Student: Which surface of the target does this antibody Fv cover?

Tutor: It covers a patch of strands and loops, rich in charged side chains, on a cupin domain-containing protein from Kribbella.

Student: Here is the target: MTNEPIDLRAVLATFDDLWNPRIAARINDYDIRVTHVKGSYIWHVHDSTDELFLTLDGDFNIAVRDPDERVISLPAGSLFVVPKGIYHRPFSDGGAQILVMDPANTPTTGDTHDPLPDHIQTHTGIEL

And the starting design, numbered sequentially along each chain: VH: QVQLLQSGAELVRPGASVTLSCKASGYDLPAFWMHWVKQTPVRGLDWIGAFIAYNDKTASNQKVKGRAILTADKSSSTAYMELRSLTSEDSAVYYCTRLSIFEGENVWGTGTTVTVSS VL: DVLMTQTPLSLPVSLGGQASISCRSSQSLVDSNGNTYLEWYLQKPGQSPKLLIYKVSNRDSGVPDRFSGSGSGTDFTLKISRVETEDLGVYYCFQRSGPVKTFGGGTKLEIK

The two are predicted to dock like this:
Amino acid sequence: MTNEPIDLRAVLATFDDLWNPRIAARINDYDIRVTHVKGSYIWHVHDSTDELFLTLDGDFNIAVRDPDERVISLPAGSLFVVPKGIYHRPFSDGGAQILVMDPANTPTTGDTHDPLPDHIQTHTGIEL
Amino acid sequence: QVQLLQSGAELVRPGASVTLSCKASGYDLPAFWMHWVKQTPVRGLDWIGAFIAYNDKTASNQKVKGRAILTADKSSSTAYMELRSLTSEDSAVYYCTRLSIFEGENVWGTGTTVTVSS
Amino acid sequence: DVLMTQTPLSLPVSLGGQASISCRSSQSLVDSNGNTYLEWYLQKPGQSPKLLIYKVSNRDSGVPDRFSGSGSGTDFTLKISRVETEDLGVYYCFQRSGPVKTFGGGTKLEIK
């Protein structure tokens, strides 16, 4: 067996940019992605895939539209699965470290999204 | 910049229908609930309902059920409210608005005055 | 539907004075996630409503700090210190915690 335990805090310590997830591991056809976040992301939606969020540390929230705009608070150690077809906007006023689980090649900005601000770019996770 | 541009004033007869338009610019209209609000001097502001074009869902006040039809055209980024079977009680200013829980992202249209003549 | 009872209906104040507007809901506005979606709007003459306060106590962008919101559950208050002529108009509380959104009846702020 060639796999080793992955220290997610150690992975997160290798970079400090925001909203740019690294692929820490793969399981079946899914990526396990980790990232630093602060401020607000964009409203976006995945038409055909669920998206898992888990807070590793810090103050993390997800705004959703279903049917009204609501905030889902995710304290450290909590997870939430945003169902497919639900618009959502992750945000953290104080900053957080999170884990996101998506199918491989899922765009970070979803299938439909708001116009991208300069600091947010579309990709499918960054290889380590 | 985000803007909501509403159609011009309407003078209509009782029993007729009217369609009000609200053109959204600067954002992706289908992604957001578009709300409609009625204003009269007596009652002030009254929420009518909302529509989201992404999945064609409607929420509305029961008082207007069946009389207010909310739609949108994704290609023109325009929301619509059709008011049917008008009476003098429908004379009002009607606003479209994008409501938001994020600072600085709440947007209101300029309002459309509807006058139902006696 | 959630009834929003707003008092007073008319509020005369002196320039530089303080104003306090009350809003009471017929049921708790705390949702299942612990959030309270209570907002305050100002509508100046001839203008569209403008958001002042969201989620009970948060000022919207550009709103002066002389505006403050407070309250919980069913009882909410908007306070205005050092009232200025630009503050004149009708104030509305608004709840979007429930599926049917409702406004208070409005409070007209005017100089006495």

Tutor: Keep in mind that every structure and outcome we discuss is predicted, not measured.

Student: What does light-chain Gly98Phe in CDR-L3 do?

Tutor: Computed binding stays about level, so the start remains the running best. Glycine only grazes target Asp68, and the ring adds just a glancing contact with target Arg70.

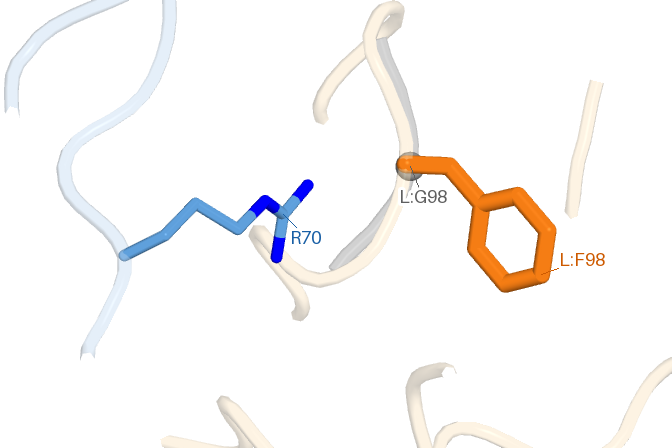
Light-chain Gly98Phe beside target Arg70, with the old side chain gray, the new one orange and target residues blue. Throughout, dashed lines are the polar contacts of just the one model drawn; the discussion ignores those that don't recur across predictions.

Student: And light-chain Asn33Ser in CDR-L1?

Tutor: The modelled interface improves, making this the running best. Asparagine brushes target Val71 and Ile72, whereas serine rests against Ile72 and Ser73 and hydrogen-bonds to the Ser73 backbone. The shorter side chain probably fits this strand more closely.

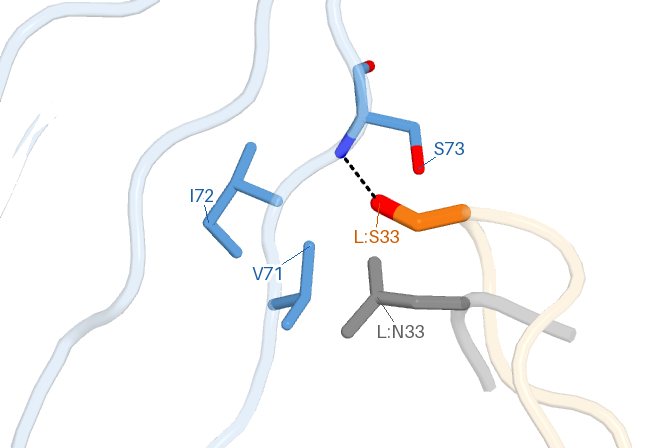
Light-chain Asn33Ser with target Val71, Ile72 and Ser73.

Student: What about heavy-chain Tyr54Phe in CDR-H2?

Tutor: Computed binding goes down sharply, so tyrosine stays. It lies against target Val45, Gly85 and Tyr87 and hydrogen-bonds to Asp47, while phenylalanine keeps only Tyr87. The hydroxyl's bond may hold the ring in place.

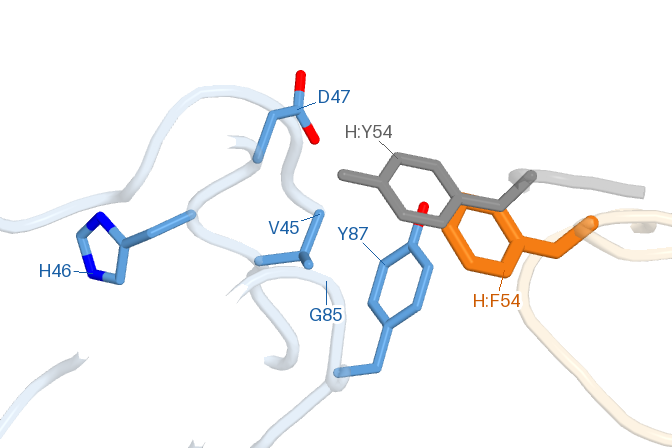
Heavy-chain Tyr54Phe with target Val45, Asp47, Gly85 and Tyr87.

Student: How does heavy-chain Ser100Arg in CDR-H3 fare?

Tutor: Computed binding goes up, and the change is kept. Serine's hydrogen bond to target Glu69 is lost, and arginine hardly reaches that residue. The benefit may be indirect: heavy-chain Glu103 gains a salt bridge to target Arg89, heavy-chain His35 meets target Pro67, and a backbone bond to Glu69 shifts from heavy-chain Ile101 to Phe102.

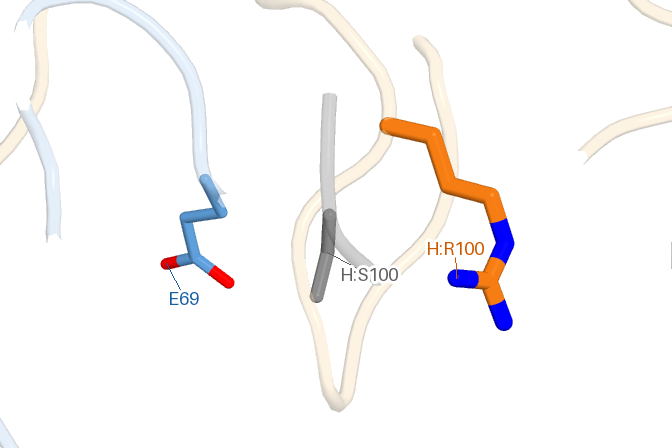
Heavy-chain Ser100Arg with target Glu69.

Student: Suppose heavy-chain Tyr54His and Ala59Lys come together in CDR-H2?

Tutor: The modelled interface improves, and both carry forward. Histidine gives up target Gly85 but keeps the Asp47 hydrogen bond, adds one to Tyr87 and touches Thr112. Lysine retains alanine's contact with target Pro67 and forms a salt bridge with Asp66. Either change could be responsible.

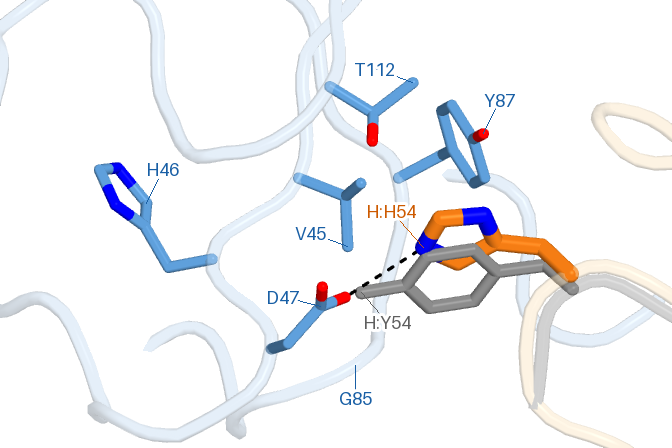
Heavy-chain Tyr54His with target Val45, Asp47, Tyr87 and Thr112.

Student: What of heavy-chain Ala31Tyr, Ile52Val and Phe102Ile with light-chain Arg96Glu?

Tutor: Computed binding goes down steeply, and none is kept. In the running best, heavy-chain Ala31 and Ile52 touch target Tyr87, heavy-chain Phe102 covers a patch including target Trp43, and light-chain Arg96 pairs with target Asp68. Glutamate might repel that aspartate, but the variant cannot be placed reliably, so its contacts are unknown.

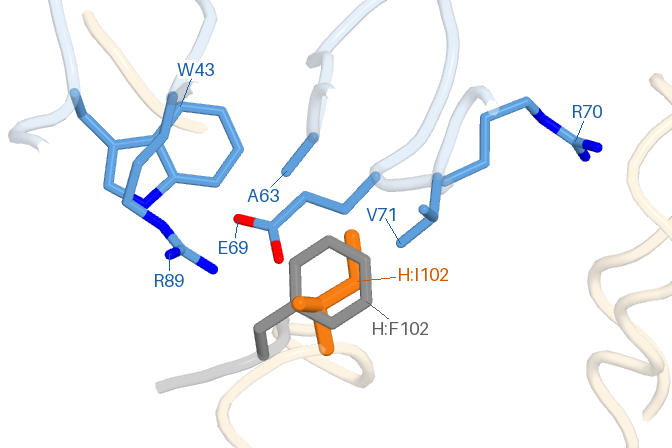
Heavy-chain Phe102Ile with target Trp43, Ala63, Glu69, Arg70 and Val71.

Student: And heavy-chain Glu103Asp with light-chain Ser97Lys, in the CDR3 loops?

Tutor: The modelled interface deteriorates, so both are dropped. Aspartate preserves the salt bridge to target Arg89, but lysine loses serine's backbone bond to target Arg70, and light-chain Asn35 lets go of target Val71. Those light-chain losses are a plausible cause.

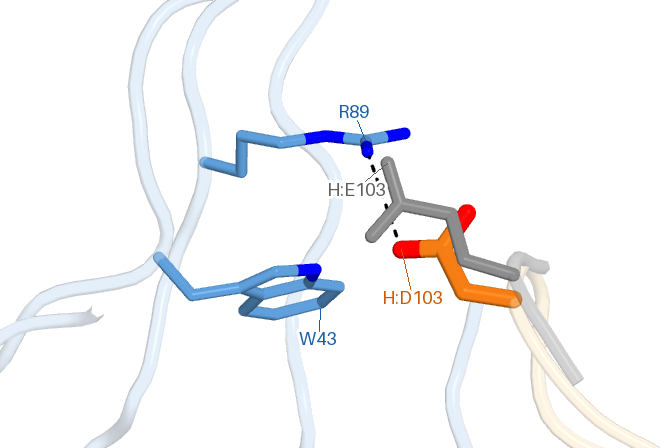
Heavy-chain Glu103Asp with target Trp43 and Arg89.

Student: What follows from heavy-chain Pro30Val, Trp33Phe and Glu103Arg with light-chain Ser33Gln?

Tutor: The modelled interface deteriorates badly, and the variant is discarded. The antibody sits differently on the target. Heavy-chain Trp33 in CDR-H1 holds target Arg65 and Pro67, whereas phenylalanine meets Asp68, and valine loses proline's faint touch on Tyr87. Arginine pairs with target Asp50 in place of glutamate's bridge to Arg89, and glutamine leaves serine's strand for target Arg65 and Tyr87. No single change can be blamed.

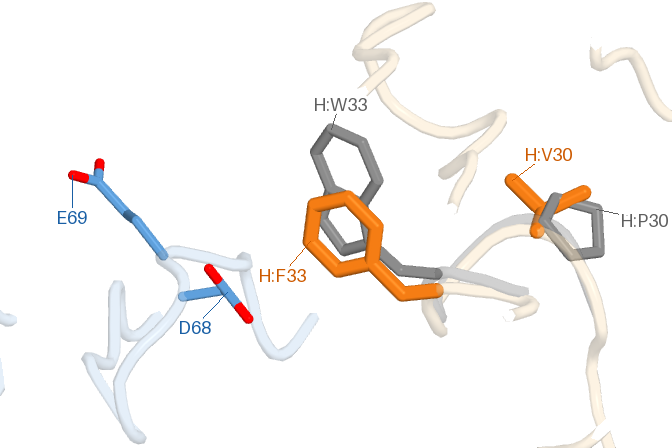
Heavy-chain Trp33Phe and Pro30Val with target Asp68 and Glu69, the old binder laid onto the new pose.

Student: What happens with heavy-chain Phe32Leu in CDR-H1 and Ile101Tyr in CDR-H3?

Tutor: Computed binding goes down, and the running best stands. Leucine still touches target Arg65, and tyrosine adds Arg65 to isoleucine's Glu69 contact. Heavy-chain Asp28 nears the like-charged target Asp114, but the contacts offer no clear explanation.

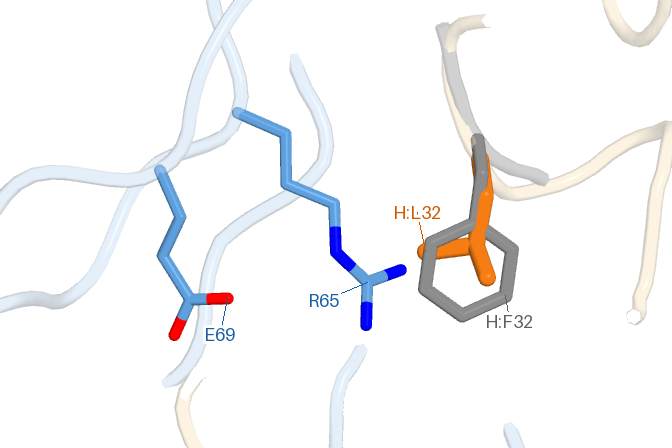
Heavy-chain Phe32Leu with target Arg65 and Glu69.

Student: How about heavy-chain Leu99Ile in CDR-H3 with light-chain Asn35Lys in CDR-L1?

Tutor: Computed binding is about unchanged, so neither is adopted. Leucine and isoleucine both merely skim target Asp68. Lysine trades asparagine's hydrogen bond to the target Val71 backbone for simple contact, suggesting that this bond is dispensable.

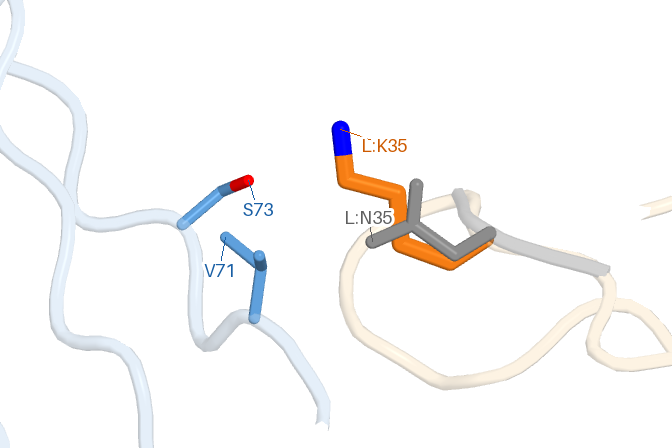
Light-chain Asn35Lys with target Val71 and Ser73.

Student: And heavy-chain His54Ala with Phe102Trp?

Tutor: Computed binding goes down a long way, and both are rejected. Alanine still touches target Tyr87 but cannot make histidine's hydrogen bonds. Tryptophan keeps the backbone bond to target Glu69 but leaves the Trp43 patch for Phe91. Losing the Asp47 bond echoes heavy-chain Tyr54Phe, though either change may contribute.

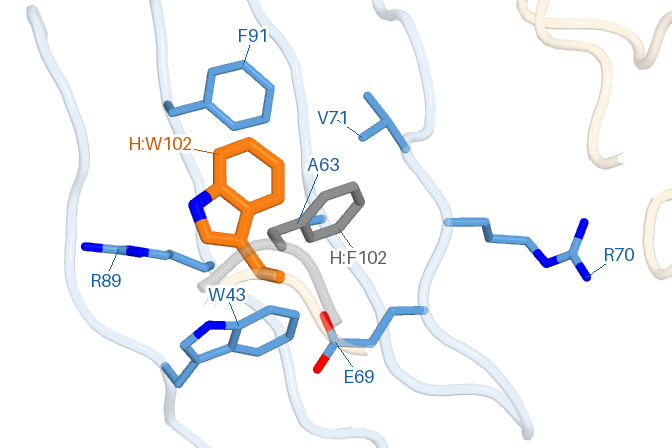
Heavy-chain Phe102Trp with target Trp43, Glu69 and Phe91.

Student: What if heavy-chain His54Tyr and Lys59Ala join light-chain Ser33Asn and Lys101Arg?

Tutor: The modelled interface deteriorates greatly, so the running best holds. The three reversions remove the hydrogen bond to target Tyr87, the bridge to Asp66 and the snug contact with Ser73. Arginine in CDR-L3 keeps lysine's bridge to target Asp68, so undoing earlier gains seems the likelier cause.

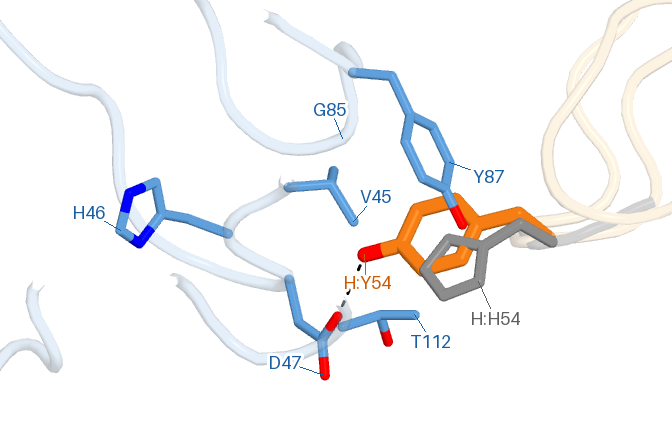
Heavy-chain His54Tyr with target Val45, Asp47, Gly85 and Tyr87.

Student: How do heavy-chain Leu29Phe, Arg100Lys, Ile101Val and Phe102Tyr fare together?

Tutor: Computed binding goes up, and all four carry forward. Position 29 has no lasting target contact either way, and lysine and valine only graze target Glu69. Tyrosine keeps the backbone bond to Glu69 but loses the packing around target Trp43. Elsewhere, light-chain Asp31 gains a salt bridge to target Arg70 and heavy-chain Lys57 meets target Gly85, so the benefit may be indirect.

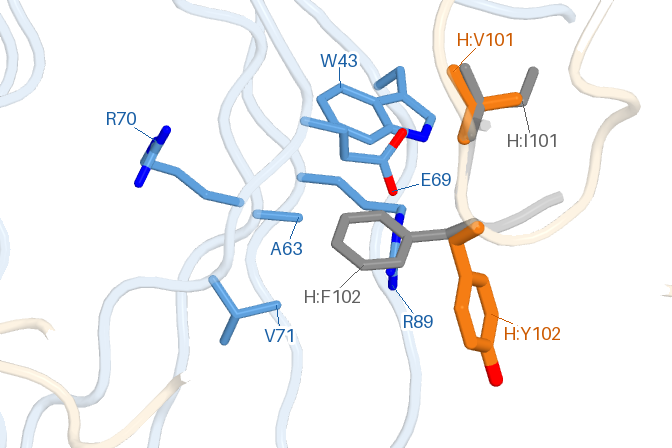
Heavy-chain Phe102Tyr and Ile101Val with target Trp43, Glu69 and Arg70.

Student: What does heavy-chain Tyr102Asn do?

Tutor: The modelled interface holds about steady, and tyrosine stays. Both residues bond to target Glu69 through their backbone, which presumably needs no ring.

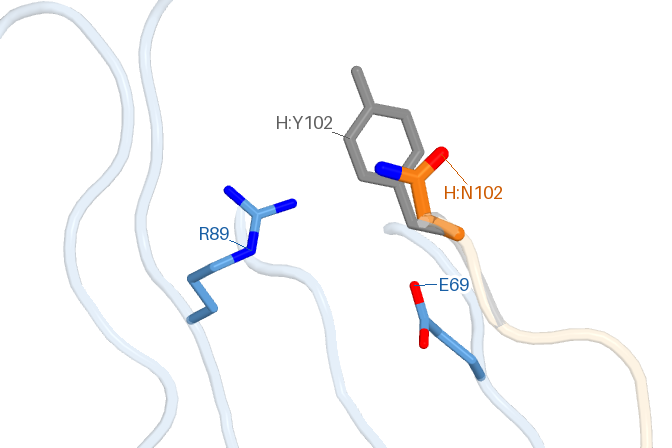
Heavy-chain Tyr102Asn with target Glu69 and Arg89.

Student: And light-chain Tyr37Ser in CDR-L1?

Tutor: Computed binding goes down severely, so tyrosine is retained. It lies against target Arg70 and hydrogen-bonds to the Val71 backbone, and serine appears too short for either. Heavy-chain Trp33 also loses its bond to the target Arg65 backbone.

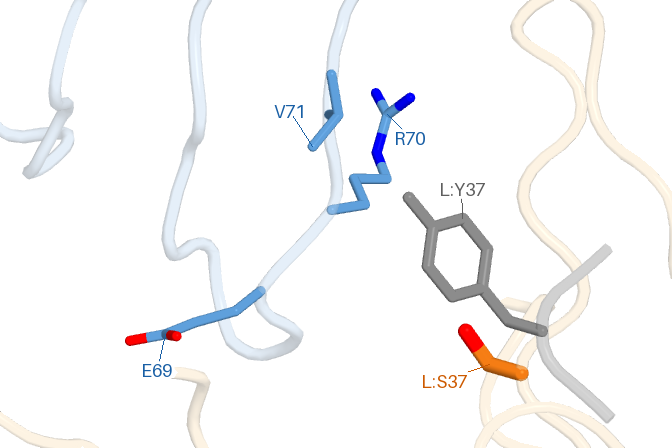
Light-chain Tyr37Ser with target Glu69, Arg70 and Val71.

Student: What about heavy-chain Lys59Ala alone?

Tutor: Computed binding barely moves, and lysine remains. Alanine keeps the contact with target Pro67 but loses the Asp66 salt bridge. That bridge seems to add little, which points to histidine as the source of the earlier paired gain.

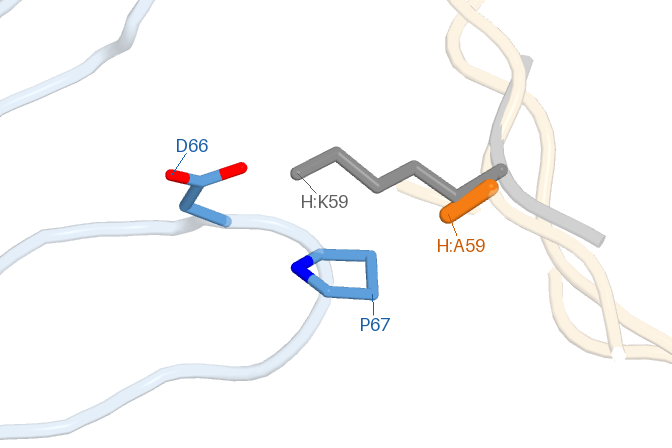
Heavy-chain Lys59Ala with target Asp66 and Pro67.

Student: Which design is best overall?

Tutor: The one carrying heavy-chain Leu29Phe, Tyr54His, Ala59Lys, Ser100Lys, Ile101Val and Phe102Tyr with light-chain Asn33Ser. Its interface is confidently predicted, and its computed binding is far above the start's.

Its sequence is: VH: QVQLLQSGAELVRPGASVTLSCKASGYDFPAFWMHWVKQTPVRGLDWIGAFIAHNDKTKSNQKVKGRAILTADKSSSTAYMELRSLTSEDSAVYYCTRLKVYEGENVWGTGTTVTVSS VL: DVLMTQTPLSLPVSLGGQASISCRSSQSLVDSSGNTYLEWYLQKPGQSPKLLIYKVSNRDSGVPDRFSGSGSGTDFTLKISRVETEDLGVYYCFQRSGPVKTFGGGTKLEIK

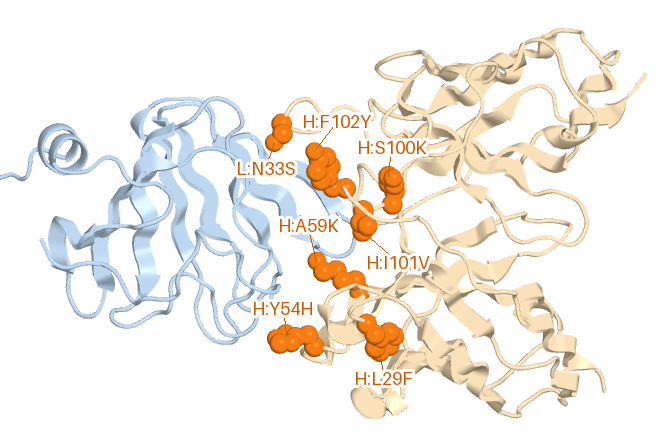
The final complex, target pale blue and binder pale orange, with side chains that differ from the start as orange spheres.

Student: So what does this target want from a binder?

Tutor: The predictions favor a hydrogen-bonding ring at heavy-chain 54, preferably histidine, facing target Asp47 and Tyr87. Along the target strand from Arg70 to Ser73, they favor tyrosine at light-chain 37 and a small serine at light-chain 33. Heavy-chain Trp33 on target Arg65 and Pro67, and positive light-chain residues 96 and 101 beside target Asp68, look worth keeping, though none is tested alone. Heavy-chain 59 tolerates alanine, and heavy-chain 102 can take asparagine for tyrosine. The predictions argue against removing the polar group at heavy-chain 54, shrinking light-chain 37, or assuming that every added salt bridge helps.